Biochemist: The target is a transglycosylase SLT domain protein from Gammaproteobacteria.

Target sequence: MFYASTTFFKDCFNNAARDYQLDANLLLAIAYRESAFKPNAINYVSPSSYAIGLMQIHSQNFNELARFGITDQQLREESCLNVYTCAYYLAKFR

Starting minibinder: SREDVIEGLEVLSRRSVEDVFELLQAQFLVVEGKRPGALEEFIRARGYSPEDEERLYRFVPAFAATPRGSVREVLQEYLRRLQ

Computed backbone of the complex, before any changes:
């Protein structure tokens, strides 16, 4: 099911892109390809290797994110945080 | 191909967030079978140059066919080219 409110998604993508000096449209393309804009998406490669949410943040990053105070539950429930997390890793590894 | 994806990302980088979100929604409607031709209709309505239209038509299937494990690598290559 598509989310009808484009204003909410727009704010998350624009703000994350601005803060990390990225193209908001790049983040949109990622969300489309990774989850089809479904914020509740969970995809398992194995029981211990999986990706969560709108941007499909991979479980390999969860120990680092936990040290920043970010939990896997937050990544599932807070779509803007999920987007910001993706932007952080894209900016870090460019 | 990877090049098709990168060229399409460059086209999208020159458009508004609204245009890109609507483009992706139009493709979603095609995939669901709810509105065949929605992508072509959207592209014609938005005034893309013929060259950019062709790049988008190559981009959509190439990006859909990109393995999810390769998506990050393709994006990193695109970002490197912007430097």

Structural biologist: Every structure and every effect on binding here is predicted by computation, not measured.

Biochemist: Does the binder bind better with F63Y+T66E?

Structural biologist: No, it is predicted to be far worse. Binder F63 rests against target A29 and R33, and both F63 and T66 make backbone hydrogen bonds to R33. The variant cannot be placed reliably, so the cause is unclear.

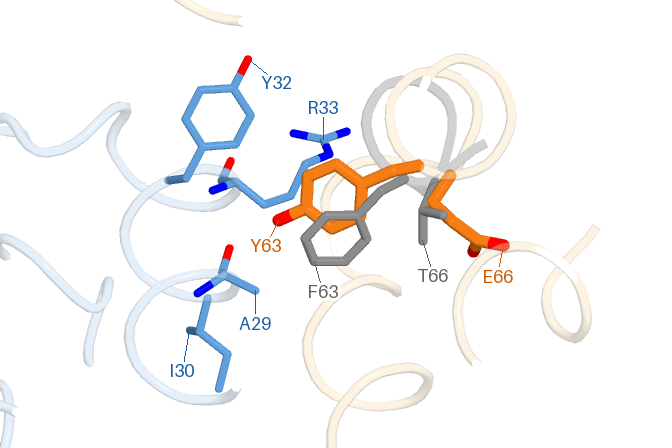
F63Y+T66E is overlaid on the parent pose near target A29, Y32 and R33, with old side chains gray, new ones orange and target residues blue. Throughout, dashed lines are the polar contacts of just the one model drawn; the text follows the consensus of the predictions, so the two can differ.

Biochemist: Tighter or looser binding after E18Y+L24V?

Structural biologist: Much looser, by prediction. In the binder's second helix, E18 forms a salt bridge with target K10, while L24 touches target L28, Y32 and F37. No dependable pose emerges, but removing the charge or shortening the hydrophobic side chain could each hurt.

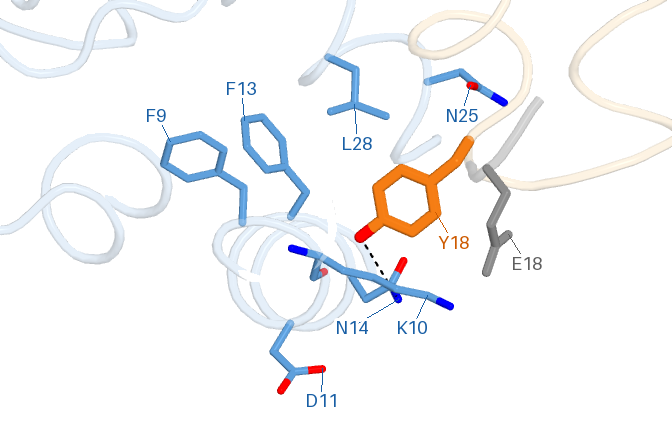
E18Y is shown with target residues including F9, K10 and N14.

Biochemist: Is R15M+Q76L a better binder, a worse one, or equivalent?

Structural biologist: A far better predicted binder, and the new parent sequence. Loop residue 15 keeps its backbone hydrogen bond to target N25. In helix 5, Q76 only grazes target F93, whereas leucine meets L90, F93 and R94, and binder R80 also engages the last two. Covering that largely hydrophobic patch plausibly helps, though neither mutation is tested alone.

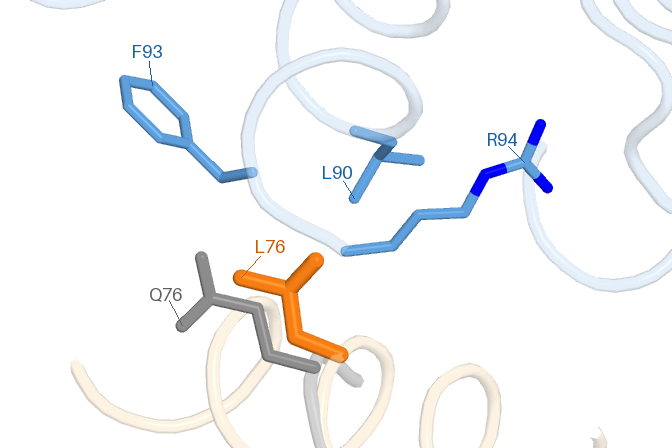
Q76L is shown beside target L90, F93 and R94.

Biochemist: Does F63L+A64D improve binding?

Structural biologist: Yes, predicted binding improves, and both mutations carry forward. L63 trades target A29 for Y32 while holding on to R33. A64 offers only a backbone hydrogen bond to target R33, whereas D64 lies against Y32 and hydrogen-bonds to it. Binder L24 and F28 also pick up target F37 and A36, respectively. The pair may work by engaging that tyrosine more fully.

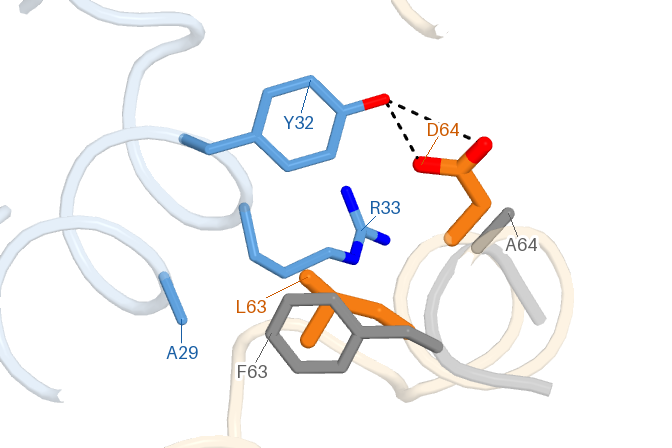
F63L+A64D is shown with target A29, Y32 and R33.

Biochemist: Tighter or looser with L12Y+V20L?

Structural biologist: Much looser in the model. Binder position 12 keeps its backbone bond to target N25 and adds A29, while position 20 still touches N25 and L28. Binder Q27 gains target Y32, but D64 stops packing there and R80 loses its bond to target F93. The two larger side chains may nudge the binder out of position.

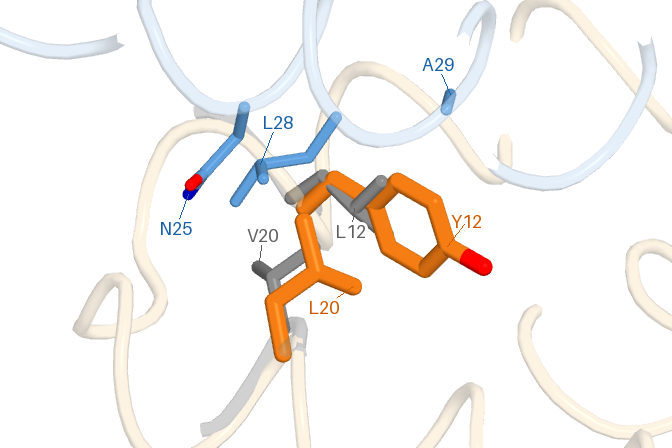
L12Y+V20L is shown with target N25, L28 and A29.

Biochemist: How does L63Y+R80V rate: better, worse or equivalent?

Structural biologist: A far worse binder, as computed. Y63 keeps leucine's contacts and adds packing and a hydrogen bond to target A29. Valine gives up R80's bond to the backbone of target F93 and finds no lasting partner. That loss, or tyrosine's bulk, may outweigh the additions.

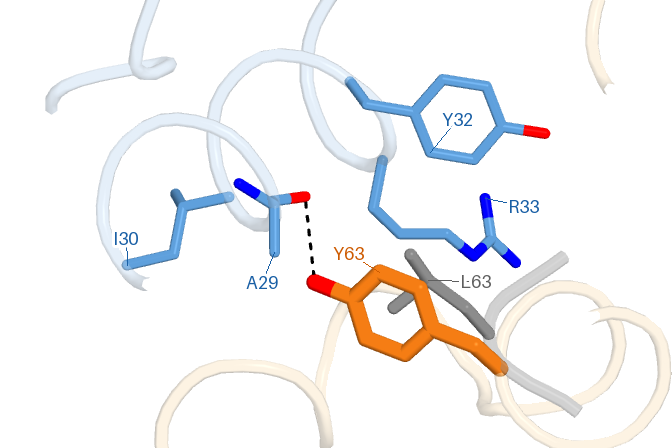
L63Y is shown among target A29, I30, Y32 and R33.

Biochemist: Is binding better with L12Y+M15H?

Structural biologist: No, the prediction is far worse. Both positions retain their backbone bonds to target N25, and Y12 also leans on it. Binder V17 gains target N14, but L9, F21 and L76 lose target L26, F2 and F93, respectively. That suggests a disturbance spreading across the interface.

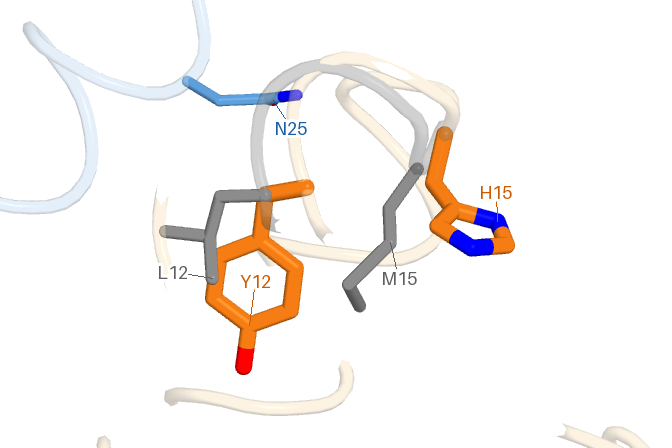
L12Y+M15H is shown beside target N25.

Biochemist: Does V71R+L75Y tighten or loosen binding?

Structural biologist: Neither, really, in the prediction, so the parent sequence stays. V71 touches target R33 and E34; arginine forms a salt bridge with E34 but sits near the like-charged R33. Y75 preserves leucine's packing against target L26 and I30 and hydrogen-bonds to E34. Meanwhile, binder R72 loses its own bridge to E34, so gains and losses may cancel.

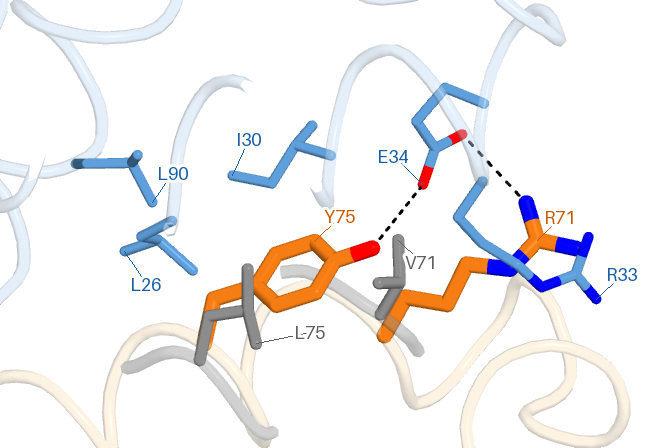
V71R+L75Y is shown with target L26, I30, R33, E34 and L90.

Biochemist: Better, worse or equivalent with Q25L+D64S?

Structural biologist: A worse predicted binder. Q25 touches target F2 and Y3, while leucine keeps only F2. S64 makes a backbone bond to target R33 but lacks aspartate's packing and hydrogen bond with Y32, perhaps because serine is too short. Either loss could matter.

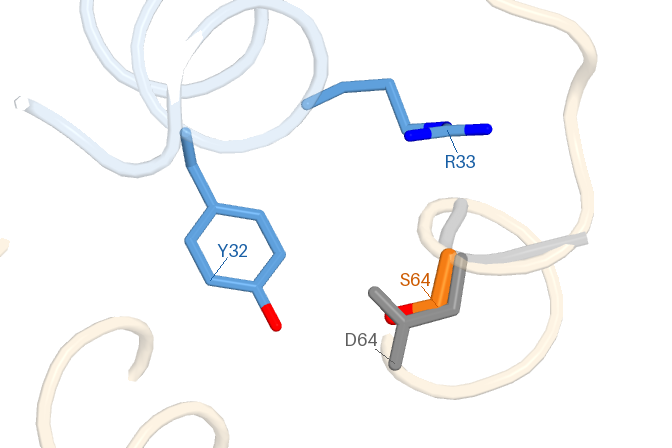
D64S is shown beside target Y32 and R33.

Biochemist: Does the binder do better with D64E+L79Q?

Structural biologist: No, modelled binding is far worse. E64 keeps both interactions with target Y32. L79 nestles against target L22, L26 and R94, whereas glutamine retains only L22 and bonds to the backbone of Q21. Binder L9, F21 and L63 also lose packing. A polar amide probably suits this leucine-rich patch poorly, although the longer acid may contribute.

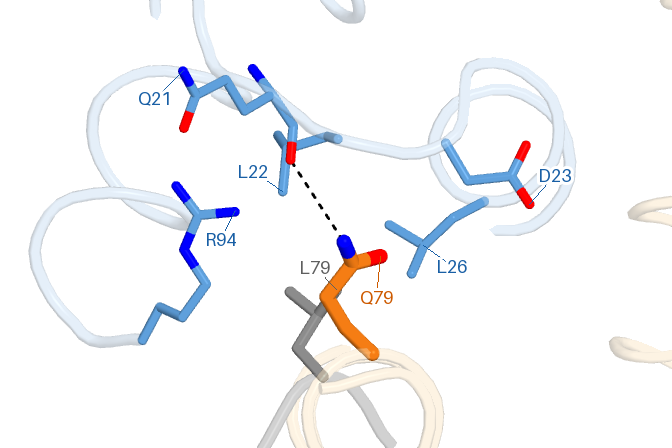
L79Q is shown with target Q21, L22, L26 and R94.

Biochemist: Tighter or looser after V20R+L63F?

Structural biologist: Predicted to be much looser. In the parent sequence, V20 sits against target N25 and L28, and L63 against Y32 and R33. The variant has no trustworthy placement. Since the starting binder docks with F63, I suspect the long, charged arginine, but this round cannot separate them.

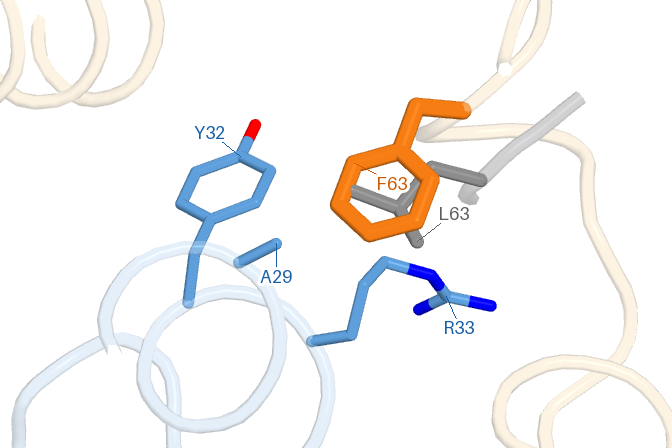
L63F is shown near target A29, Y32 and R33.

Biochemist: How would you evaluate F28I+R68H?

Structural biologist: As a better predicted binder, which becomes the parent sequence. I28 keeps phenylalanine's contacts with target Y32 and A36 and adds F37. R68 puts a positive charge beside target R33. Histidine still lies against R33 and E34, and hydrogen-bonds to E34 and the R33 backbone. Being mostly neutral, it may relieve repulsion, though the credit belongs to the pair.

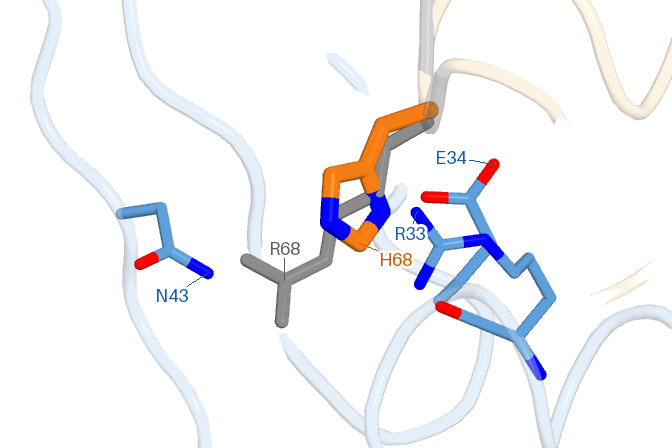
R68H is shown with target R33, E34 and N43.

Biochemist: Does L12S+Q25V give better binding?

Structural biologist: No, it is computed to be worse. S12 keeps the backbone bond to target N25, and V25 settles against target F37, which Q25 hardly reaches. Binder L63 stops packing against target R33, but these contacts do not clearly explain the decline.

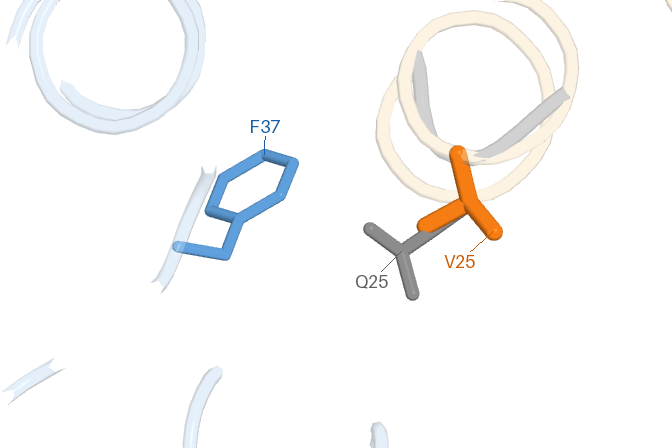
Q25V is shown beside target F37.

Biochemist: Is binding tighter or looser with L12H+H68N?

Structural biologist: Much looser, as modelled. Position 12 again keeps its bond to target N25. N68 hydrogen-bonds to target R33 but lacks histidine's packing and its bond to E34. Binder L9, D64 and V71 lose contacts too. Asparagine may be a poor substitute for the ring, though H12 could share the blame.

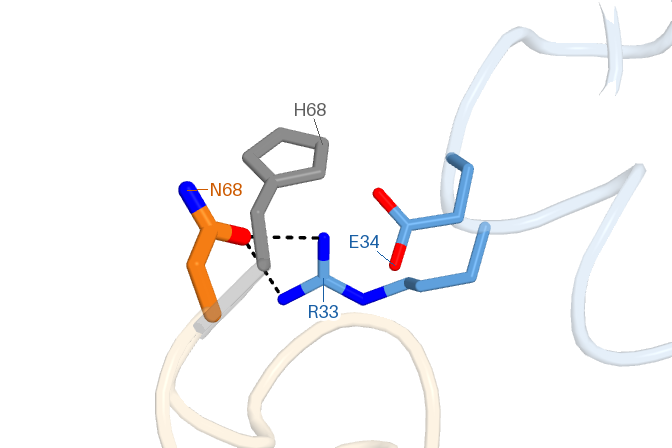
H68N is shown with target R33 and E34.

Biochemist: Is D64I+L79F better, worse or equivalent?

Structural biologist: A far worse binder by prediction. I64 still touches target Y32, but its side chain cannot hydrogen-bond. F79 keeps target L22 and L26 and adds R94, while neighbouring binder R80 loses its bond to target F93. Both the missing polar group and the bulkier ring are plausible causes.

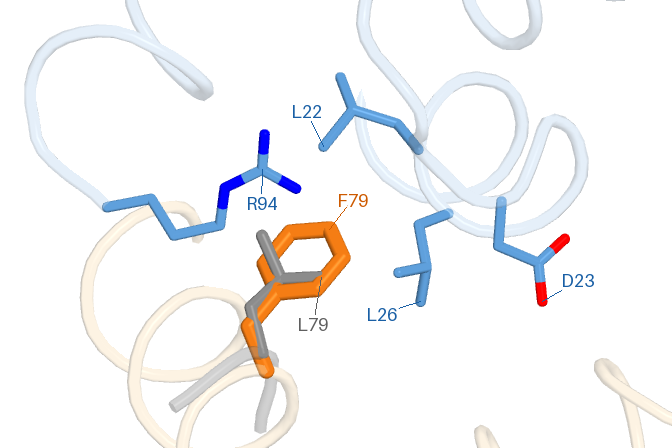
L79F is shown among target L22, D23, L26 and R94.

Biochemist: Does the binder bind better with S13Y+V20Q?

Structural biologist: No, it is expected to bind far worse. Binder S13 only brushes target D23, while V20 fits against target N25 and L28. The variant yields no reliable complex. As with leucine and arginine, glutamine may be too large for position 20, although each comes with another mutation.

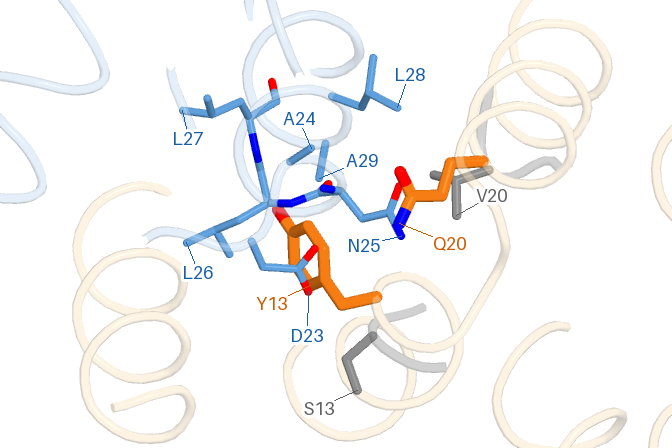
S13Y+V20Q is overlaid on the parent pose near target D23, N25 and L28.

Biochemist: Which design is best overall?

Structural biologist: The one carrying R15M+F28I+F63L+A64D+R68H+Q76L. It has a confidently modelled interface and is predicted to bind far better than the start.

Its sequence: SREDVIEGLEVLSRMSVEDVFELLQAQILVVEGKRPGALEEFIRARGYSPEDEERLYRFVPALDATPHGSVREVLLEYLRRLQ

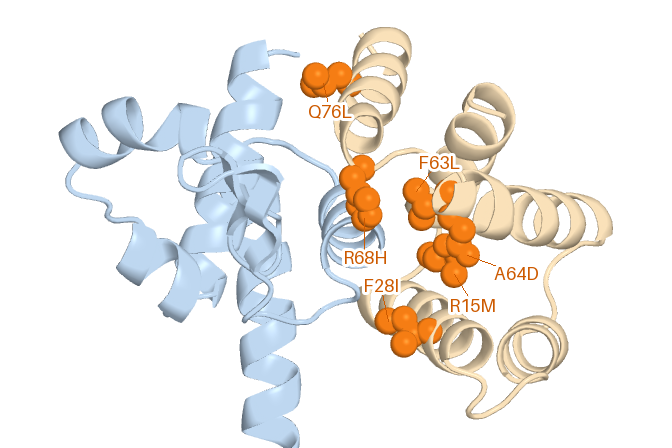
The whole final complex shows the target in pale blue, the binder in pale orange and side chains differing from the start as orange spheres.

Biochemist: What does this target want from a binder?

Structural biologist: The predictions favor hydrophobic coverage of two regions. Binder V20, F21, L24 and I28 cover the surface around target L28, Y32 and F37. Binder L75, L76 and L79 cover target L22, L26, I30, L90 and F93, with binder L9 and Y78 helping at L26.

Around target Y32, R33 and E34, they favor leucine at binder position 63, a short hydrogen-bonding acid at 64, and a mostly neutral, hydrogen-bonding ring at 68. Backbone bonds tie binder L12 and M15 to target N25, and binder R80 reaches the backbone of target F93.

They argue against enlarging V20, replacing L12 or D64, placing tyrosine at 63, or making 79 polar or aromatic. Because the mutations come in pairs, each preference is an inference. Extra contacts alone do not ensure better predicted binding, especially when existing ones are lost elsewhere.